Substitutions in a minibinder against a Spirosoma DMP19 domain

The target was a Spirosoma protein containing a DNA mimic protein DMP19 C-terminal domain. The site considered here lay on its helices, in a region rich in lysine. The binder was a 70-residue miniprotein.

Target sequence: MPKSTYQDAIKNLDFANVVLTELPNEVGSRINDLIATFPDKEDQIIELLPYTIRLVYVIGELESVIGNDGLLSIFINYDKNQVDRFETAVEQSSHKKYLSLFKKARSLAESKYQLKDGINLADDLPEADIEEVFGYKIIDKIETIEEQMNELQDKGEYWNKIEALYEKSLNK

Starting binder: SEEENEELFDKMIDVLFDELDDDNYDQYEISKLMMKLSPENKKKTYKMFVRVAENPDPDFLAELEELANQ

Computed backbone of the complex, before any changes:
């Protein structure tokens, strides 16, 4: 049997029958499965996704990490390139308030630890005390921003803009 | 002192980030605090402002850049 490539797998992605309210979960599930099948190709897979599907995927991953691990964890467990990818996806979704909040949190975090290409904080400083690196004031401000970002997600306003982008992409 | 400079920097953080959904920064207060900060904290403040400010006044941005490089 011929082996599938990740390019072939991406080409065969089809979300046409997915109800829009289920689209984030379905995209997340299928793309994460694809990445698990081709573990060394994560960046290439994400870069080859159709534009709107890439936005859905990257934003969905960002929201999942914030919800499970908190906003500060973005700046601990991800390198500069990965955080740039999150920020770019938020910018491209055209939600100014969410972008402003993300940029503010990132600026606060970077005042204490400058993000680096190829290595995240946890791997760079594996024995560092997170509270000592950032300090309570920075942590508290990032947690306040996280609450505001979560409120935007809960109200659905944020996804309405992504949904509009997706419908527009179908109309070409 | 170093403690006083960190207290001033904490004030600057408050000034920059109290209006989370607004690009209407108090230019006078920012300039006033900026002049009192250590060179290191001036540079951090400029970087923070560049990243978070939406459509900043170009003359004000140039002022902050000049202060950050003193």
């Amino acid at each position: 049997m011929p082996k599938s490539t990740y390019q072939d797998a991406i080409k065969n992605l089809d979300f046409a029958n997915v109800v829009l309210t289920e689209l984030p979960n379905e995209v997340g599930s299928r793309i994460n499965d694809l990445i698990a099948t081709f573990p060394d190709k994560e960046d290439q897979i994400i870069e080859l996704l159709p534009y709107t599907i890439r936005l859905v995927y990257v934003i969905g991953e960002l929201e999942s990490v914030i919800g499970n691990d908190g906003l500060l964890s973005i700046f601990i467990n991800y390198d500069k390139n990965q955080v740039d990818r999150f920020e770019t996806a938020v910018e491209q979704s055209s939600h100014k308030k969410y972008l402003s909040l993300f940029k503010k949190a990132r600026s606060l975090a970077e005042s204490k630890y400058q993000l680096k290409d190829g290595i995240n904080l946890a791997d760079d400083l594996p024995e560092a005390d997170i509270e000592e690196v950032f300090g309570y004031k920075i942590i508290d401000k990032i947690e306040t921003i996280e609450e505001q970002m979560n409120e935007l997600q809960d109200k659905g306003e944020y996804w309405n803009k992504i949904e509009a982008l997706y419908e527009k992409s179908l109309n070409k | 002192s170093e403690e006083e400079n960190e207290e001033l920097f904490d004030k600057m953080i408050d000034v920059l980030f109290d209006e989370l959904d607004d690009d209407n920064y108090d230019q006078y207060e920012i300039s006033k605090l900026m002049m009192k900060l250590s060179p290191e904290n001036k540079k951090k403040t400029y970087k923070m402002f560049v990243r978070v400010a939406e459509n900043p006044d170009p003359d004000f941005l140039a002022e902050l850049e000049e202060l950050a490089n003193q």

All structures and changes in binding described here came from a computational model assessing predicted interfaces, and none was measured. Each variant was built on the current lead and compared with it. The first lead was the starting binder, which the model could not place on the target with confidence.

Variant 1. With Phe17→Asp, Leu20→Ala and Met48→Gln, predicted binding weakened. The substitutions removed hydrophobic bulk from two loop positions and from helix 3 of the binder. Neither design had a reliable placement, so there were no contacts to explain the decline, and the starting binder remained the lead.

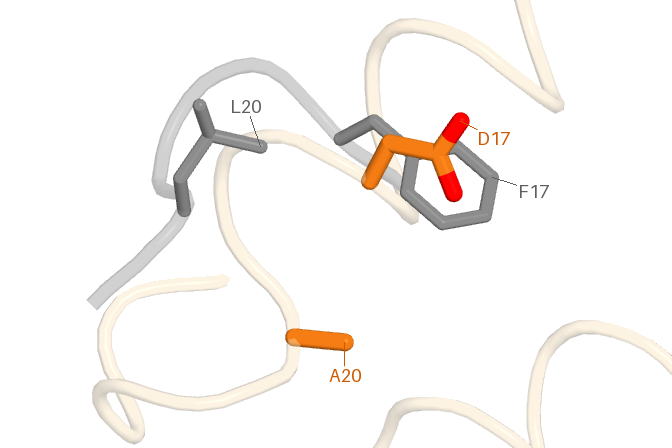
Phe17→Asp and Leu20→Ala, with the old binder laid onto the new pose and no target residue near enough to draw; in the close-ups, old side chains are gray, new ones orange and target residues blue. Dashes in these pictures mark polar contacts in a single prediction; the text follows the consensus of the predictions, so the two can differ.

Variant 2. Glu7→Lys: predicted binding held roughly steady against the current lead. This charge reversal in binder helix 1 left the placement as uncertain as before and was not kept.

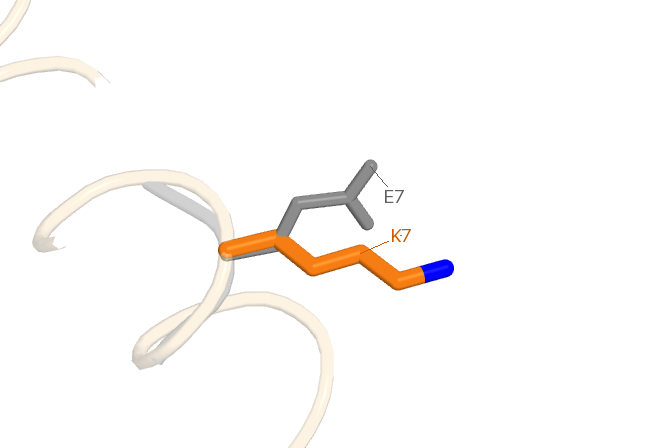
Glu7→Lys, with the old binder laid onto the new pose and no target residue within drawing range.

Variant 3. The model's output for Met48→Tyr and Val52→Asp was impaired binding. Helix 3 gained an aromatic ring and a negative charge, but the binder still found no dependable position on the target. The two effects could not be separated, and both substitutions were dropped.

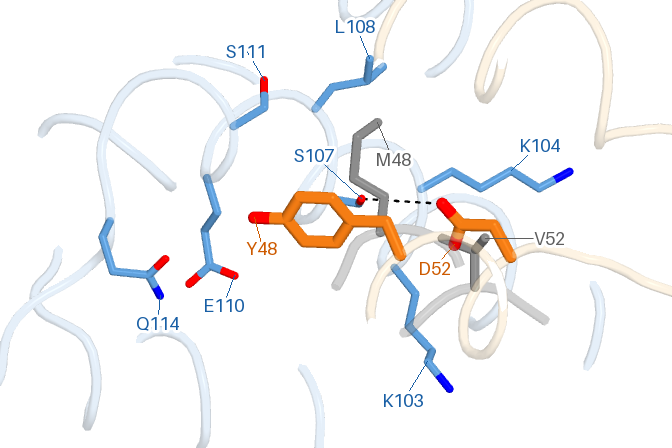
Met48→Tyr and Val52→Asp, shown with target residues including Lys103, Lys104, Ser107, Leu108 and Ser111.

Variant 4. Asp18→Lys and Asp22→Ser were expected to improve binding. The binder now had a placement from which contacts could be read. Of the two loop residues, Lys18 made no lasting contact and Ser22 just grazed target Lys104. Removing acids from this very acidic loop may have eased repulsion within the binder, though neither substitution could be credited alone. The variant became the lead.

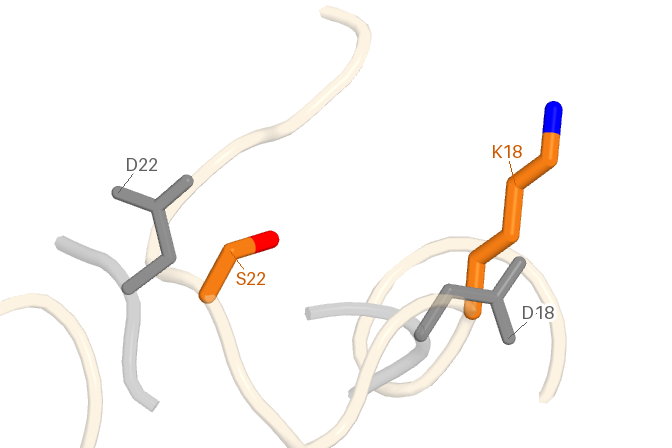
Asp22→Ser and Asp18→Lys, with no target residue close enough to draw.

Variant 5. Were the binder to take on Arg51→Ser, the model indicated, the result would be a large improvement in binding. Arg51, in helix 3, had formed a salt bridge with target Glu87 and rested against Arg106 and Ser107, which brought its positive charge close to that of Arg106. The small, neutral serine only brushed target Lys103, while the backbone of binder Glu19 gained a hydrogen bond to Lys104. Relief from repulsion and bulk probably outweighed the lost salt bridge. Ser51 was carried forward.

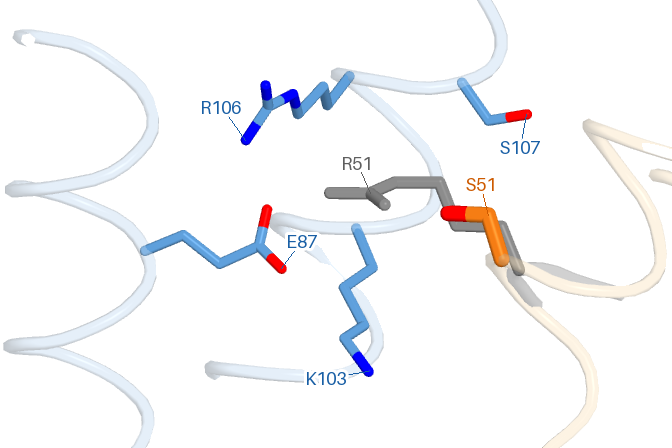
Arg51→Ser, shown with target Glu87, Lys103, Arg106 and Ser107.

Variant 6. With Met48→Ile, modelled binding weakened. Methionine had lain against target Ser111, whereas isoleucine met Ser107, about a helical turn away. The binder also lost the packing of Ile13 on Lys141 and the hydrogen bonds from Glu19 to Lys104 and from Lys44 to the Ser111 backbone. A shorter, branched side chain may have seated helix 3 differently, so Met48 stayed.

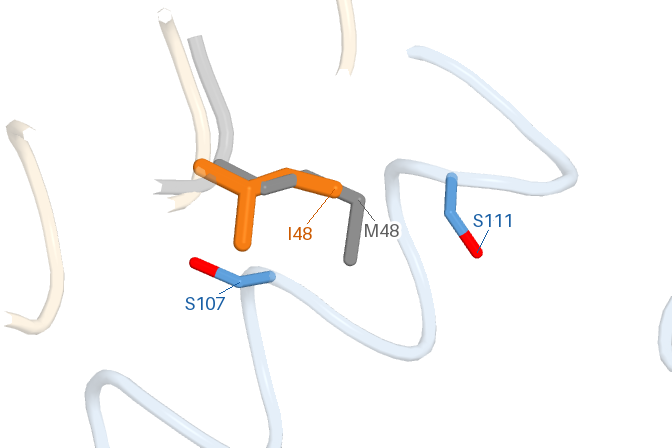
Met48→Ile, shown with target Ser107 and Ser111.

Variant 7. Asp10→Leu, Phe17→Trp and Lys44→His: predicted binding deteriorated sharply against the current lead. Asp10, in helix 1, had lightly touched target Lys112 and Lys137. Phe17 had packed against Lys104 and Leu108, and Lys44, in helix 3, had hydrogen-bonded to the Ser111 backbone. The variant could no longer be placed reliably and was discarded. The lost acid, the larger ring and the shorter reach at position 44 were all possible causes.

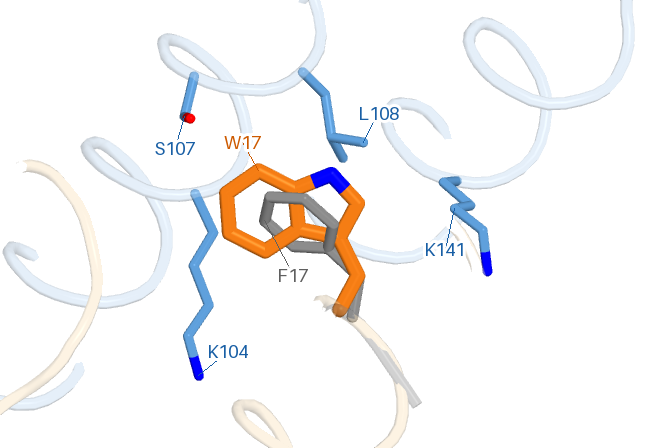
Phe17→Trp, with the variant laid onto the earlier design's pose beside target Lys104, Ser107, Leu108 and Lys141.

Variant 8. The model's output for Met48→Leu was severely impaired binding. Where methionine had packed on target Ser111, leucine left the whole binder without a trustworthy placement. Both leucine and isoleucine are hydrophobic, so their results suggested that this spot favored the long, flexible, unbranched shape of methionine. The lead was unchanged.

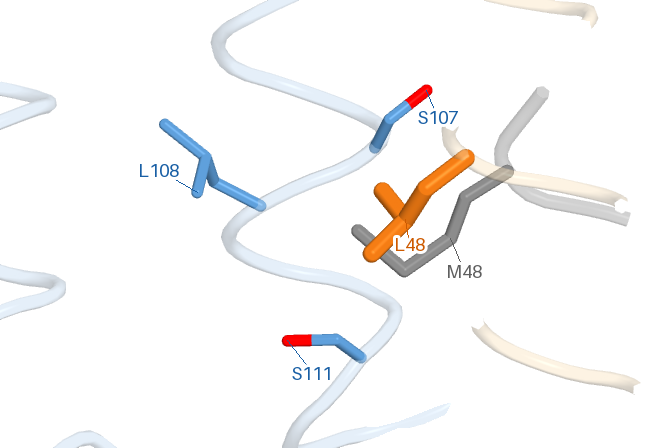
Met48→Leu, shown with target Ser107, Leu108 and Ser111.

Variant 9. Asp10→Ala and Lys47→Pro were expected to weaken binding greatly. Asp10 had been in light contact with target Lys112 and Lys137, and Lys47 had hydrogen-bonded to Gln114. Afterward the model had no firm position for the binder. Proline lacks a backbone amide hydrogen and could have distorted helix 3, but the loss of an acid beside the target's lysines may also have mattered. Neither was retained.

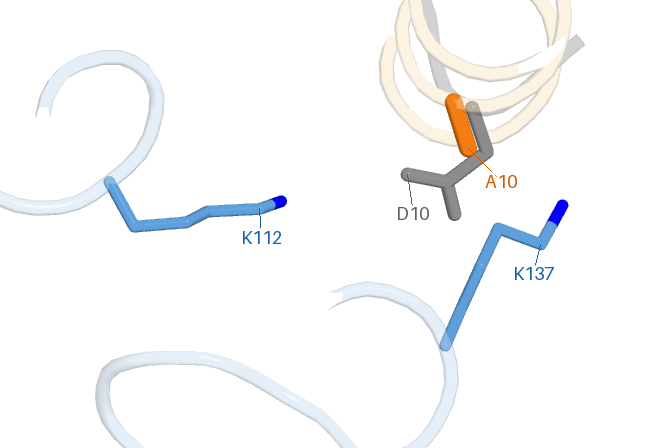
Asp10→Ala, with the variant laid onto the earlier design's pose beside target Lys112 and Lys137.

Variant 10. Were the binder to take on Phe17→Leu and Asp21→Glu, the predicted result would be a large loss of binding. In the lead's loop, Phe17 lay against target Lys104 and Leu108, and Asp21 skimmed Lys97, Lys104 and Gln148. The variant's placement became uncertain, and it was set aside. A flat phenyl ring may fit against leucine and the hydrocarbon stem of lysine especially well, but Phe17 was never changed alone.

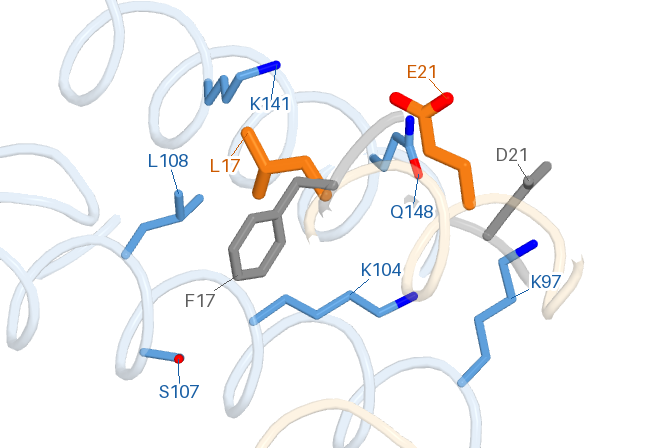
Phe17→Leu and Asp21→Glu, with the variant laid onto the earlier design's pose beside target Lys97, Lys104, Ser107, Leu108, Lys141 and Gln148.

Variant 11. With Phe49→Tyr, predicted binding improved. This helix 3 position had no persistent target contact with or without the added hydroxyl. Elsewhere, salt bridges formed from binder Glu6 to target Lys112, Asp10 to Lys141 and Asp21 to Lys104. The Asp14 bridge to Lys137 disappeared, as did the backbone hydrogen bonds from Glu19 and Leu20 to Lys104. The effect was presumably indirect, perhaps through the packing of the binder's own helices. This variant took over as the lead.

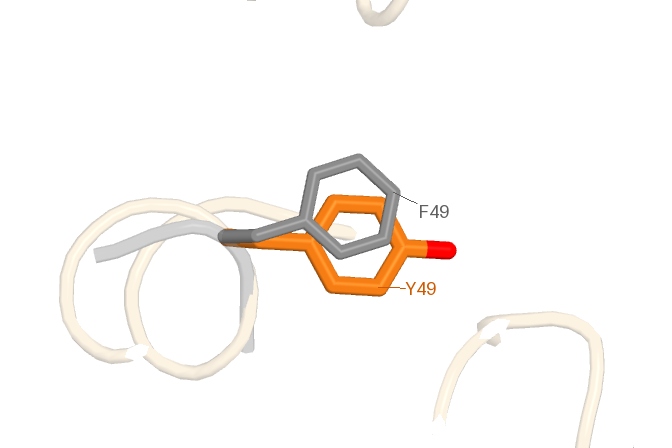
Phe49→Tyr, with no target residue near enough to show.

Variant 12. Gln27→Glu, Met35→Lys and Val52→Thr: modelled binding improved over the current lead. Positions 27 and 35, in helix 2, made no steady target contact before or after. In helix 3, Val52 had packed on target Lys103 and Lys104, and the similarly sized but more polar threonine kept only Lys104. Binder Ile13 gained packing on Lys137 and Ile138, and Asp14 recovered its salt bridge to Lys137, while the Asp10–Lys141 and Asp21–Lys104 bridges were lost. A better seating of helix 1 may have helped, but no single substitution could be credited. All three were carried forward.

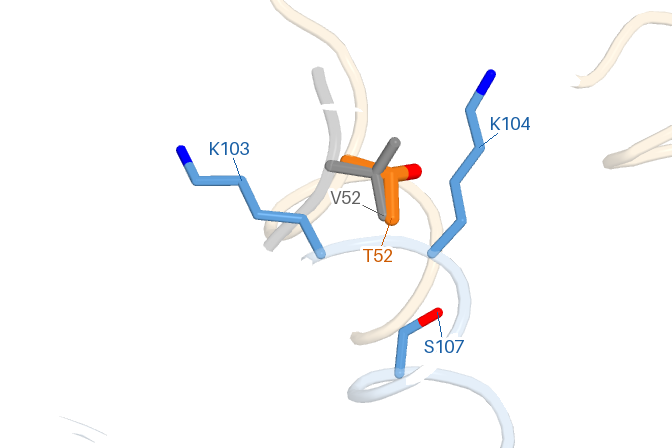
Val52→Thr, shown with target Lys103, Lys104 and Ser107.

Variant 13. The model's output for Glu7→Lys, now on the current lead, was essentially unaltered binding. Neither residue engaged the target, which probably explained why the charge reversal was again tolerated. Binder Asp14 gained packing on target Lys137, Leu20 met Thr144, and the Phe17 backbone hydrogen-bonded to Lys141. These additions brought no clear predicted benefit, and Glu7 stayed.

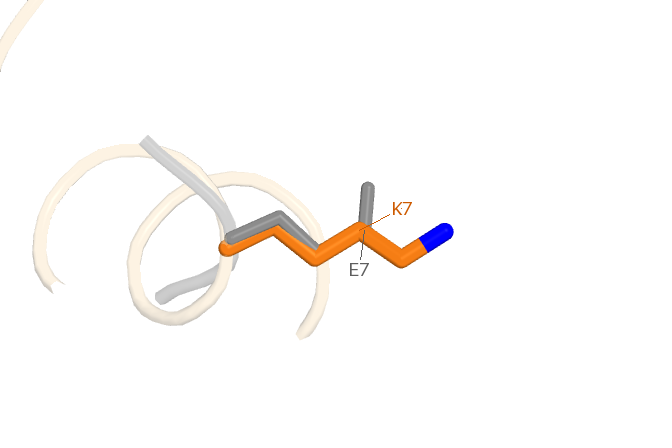
Glu7→Lys, with no target residue close enough to appear.

Variant 14. Tyr28→Glu, Lys32→Arg and Tyr46→Leu were expected to weaken binding substantially. None of these positions, in helices 2 and 3, held a target contact in either design. Binder Glu54 gained a salt bridge to target Lys96, but the Glu6–Lys112 bridge was lost, along with the packing of Ile13 on Lys137 and Lys44 on Ser111. Removing two aromatic rings might have disturbed the fold supporting the interface. The variant was not adopted.

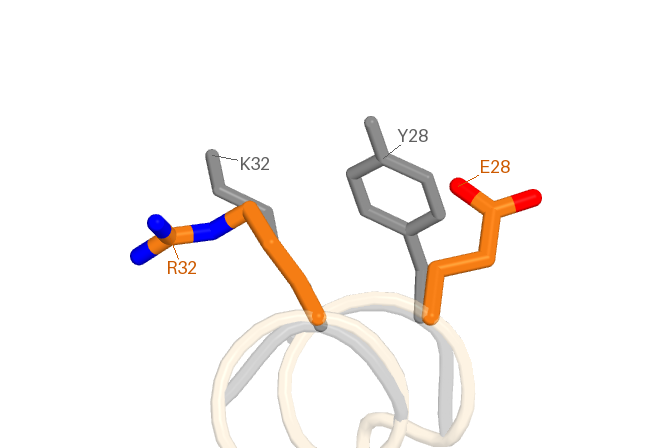
Tyr28→Glu and Lys32→Arg, with no target residue within drawing range.

Variant 15. Were the binder to take on Lys32→Arg alone, the computed result would be a loss of binding. The charge was preserved, neither side chain made a steady target contact, and binder Leu20 even gained packing on target Thr144. The contacts did not explain the decline. It was milder than in variant 14, suggesting that one or both tyrosine substitutions had added to that loss. Lys32 was retained.

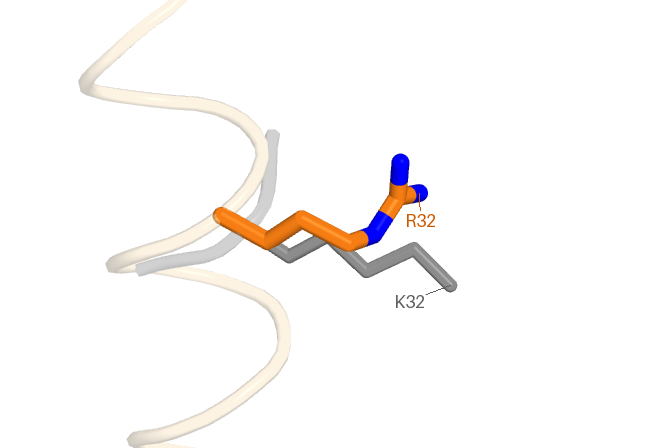
Lys32→Arg, with no target residue near enough to draw.

Variant 16. With Ala53→Ile, predicted binding weakened markedly. This loop position just after helix 3 had no stable target contact in either form. Binder Leu20 exchanged target Gln148 for Thr144, and Met48 gained packing on Ser111, shifts that hardly accounted for so large a drop. The bulkier side chain may have crowded the binder's own structure, and Ala53 was kept.

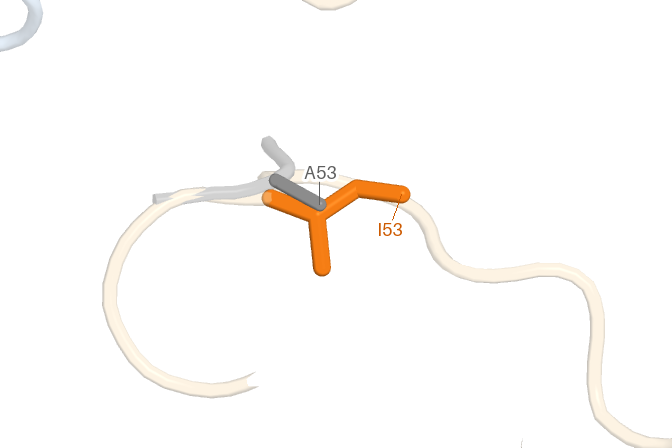
Ala53→Ile, with no target residue close enough to show.

Variant 17. Asp10→Gln: predicted binding deteriorated against the current lead. Both residues packed on target Lys137, but the variant lost the contacts of binder Ile13 with Lys137 and Leu20 with Gln148. A negative charge probably suited this position among the target's lysines, even without a salt bridge of its own. That reading also fitted the earlier leucine and alanine variants, although those carried other substitutions. Asp10 stayed.

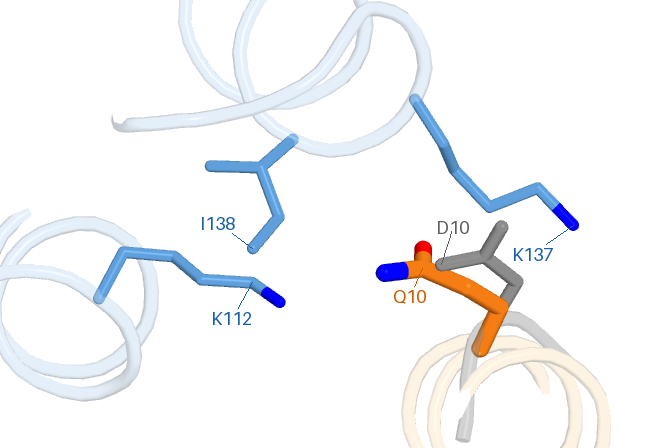
Asp10→Gln, shown with target Lys112, Lys137 and Ile138.

The best design overall was variant 12, which carried Asp18→Lys, Asp22→Ser, Gln27→Glu, Met35→Lys, Phe49→Tyr, Arg51→Ser and Val52→Thr. Its interface was modelled with confidence, and its predicted binding was far better than that of the starting binder.

Final binder: SEEENEELFDKMIDVLFKELDSDNYDEYEISKLMKKLSPENKKKTYKMYVSTAENPDPDFLAELEELANQ

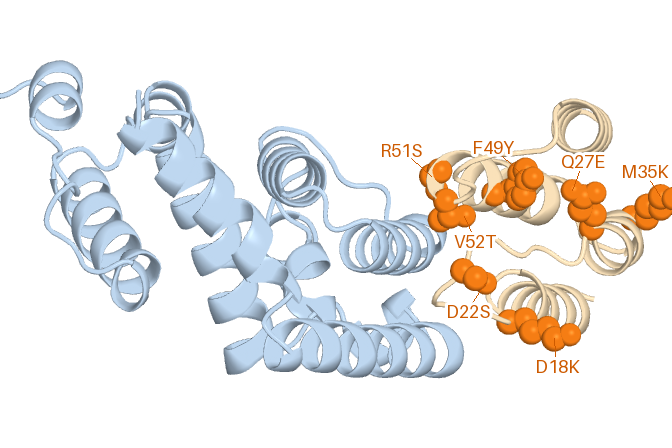
The whole final complex, with the target in pale blue, the binder in pale orange and the side chains that differ from the start as orange spheres.

The predictions favored a binder that placed hydrophobic side chains against target Leu108, Ile138 and Ile145, with acids for the surrounding lysines. Binder Ile13 packed on Leu108, Lys137, Ile138 and Lys141, the ring of Phe17 on Lys104 and Leu108, Leu20 on Ile145 and Gln148, and Phe9 on Ser111. The acids lay along helix 1, where Glu6 paired with target Lys112, Asp14 paired with Lys137 and Lys141, and Asp10 rested on Lys137. The backbone at binder Leu20 and Ser22 hydrogen-bonded to target Lys104.

In helix 3, the predictions favored flexible methionine at position 48, against target Ser107 and Leu108, and a small, neutral residue at 51. Lys44 supplied a long hydrogen-bond donor for the Ser111 backbone and the compact Thr52 met Lys104, though neither position was tested alone. Away from the interface, the model preferred tyrosine at 49, lysine at 32 and alanine at 53. The predictions argued against a long positive side chain beside target Arg106, branched replacements for Met48 and removal of the acid at position 10, and they called for caution with Phe17 and with proline inside helix 3.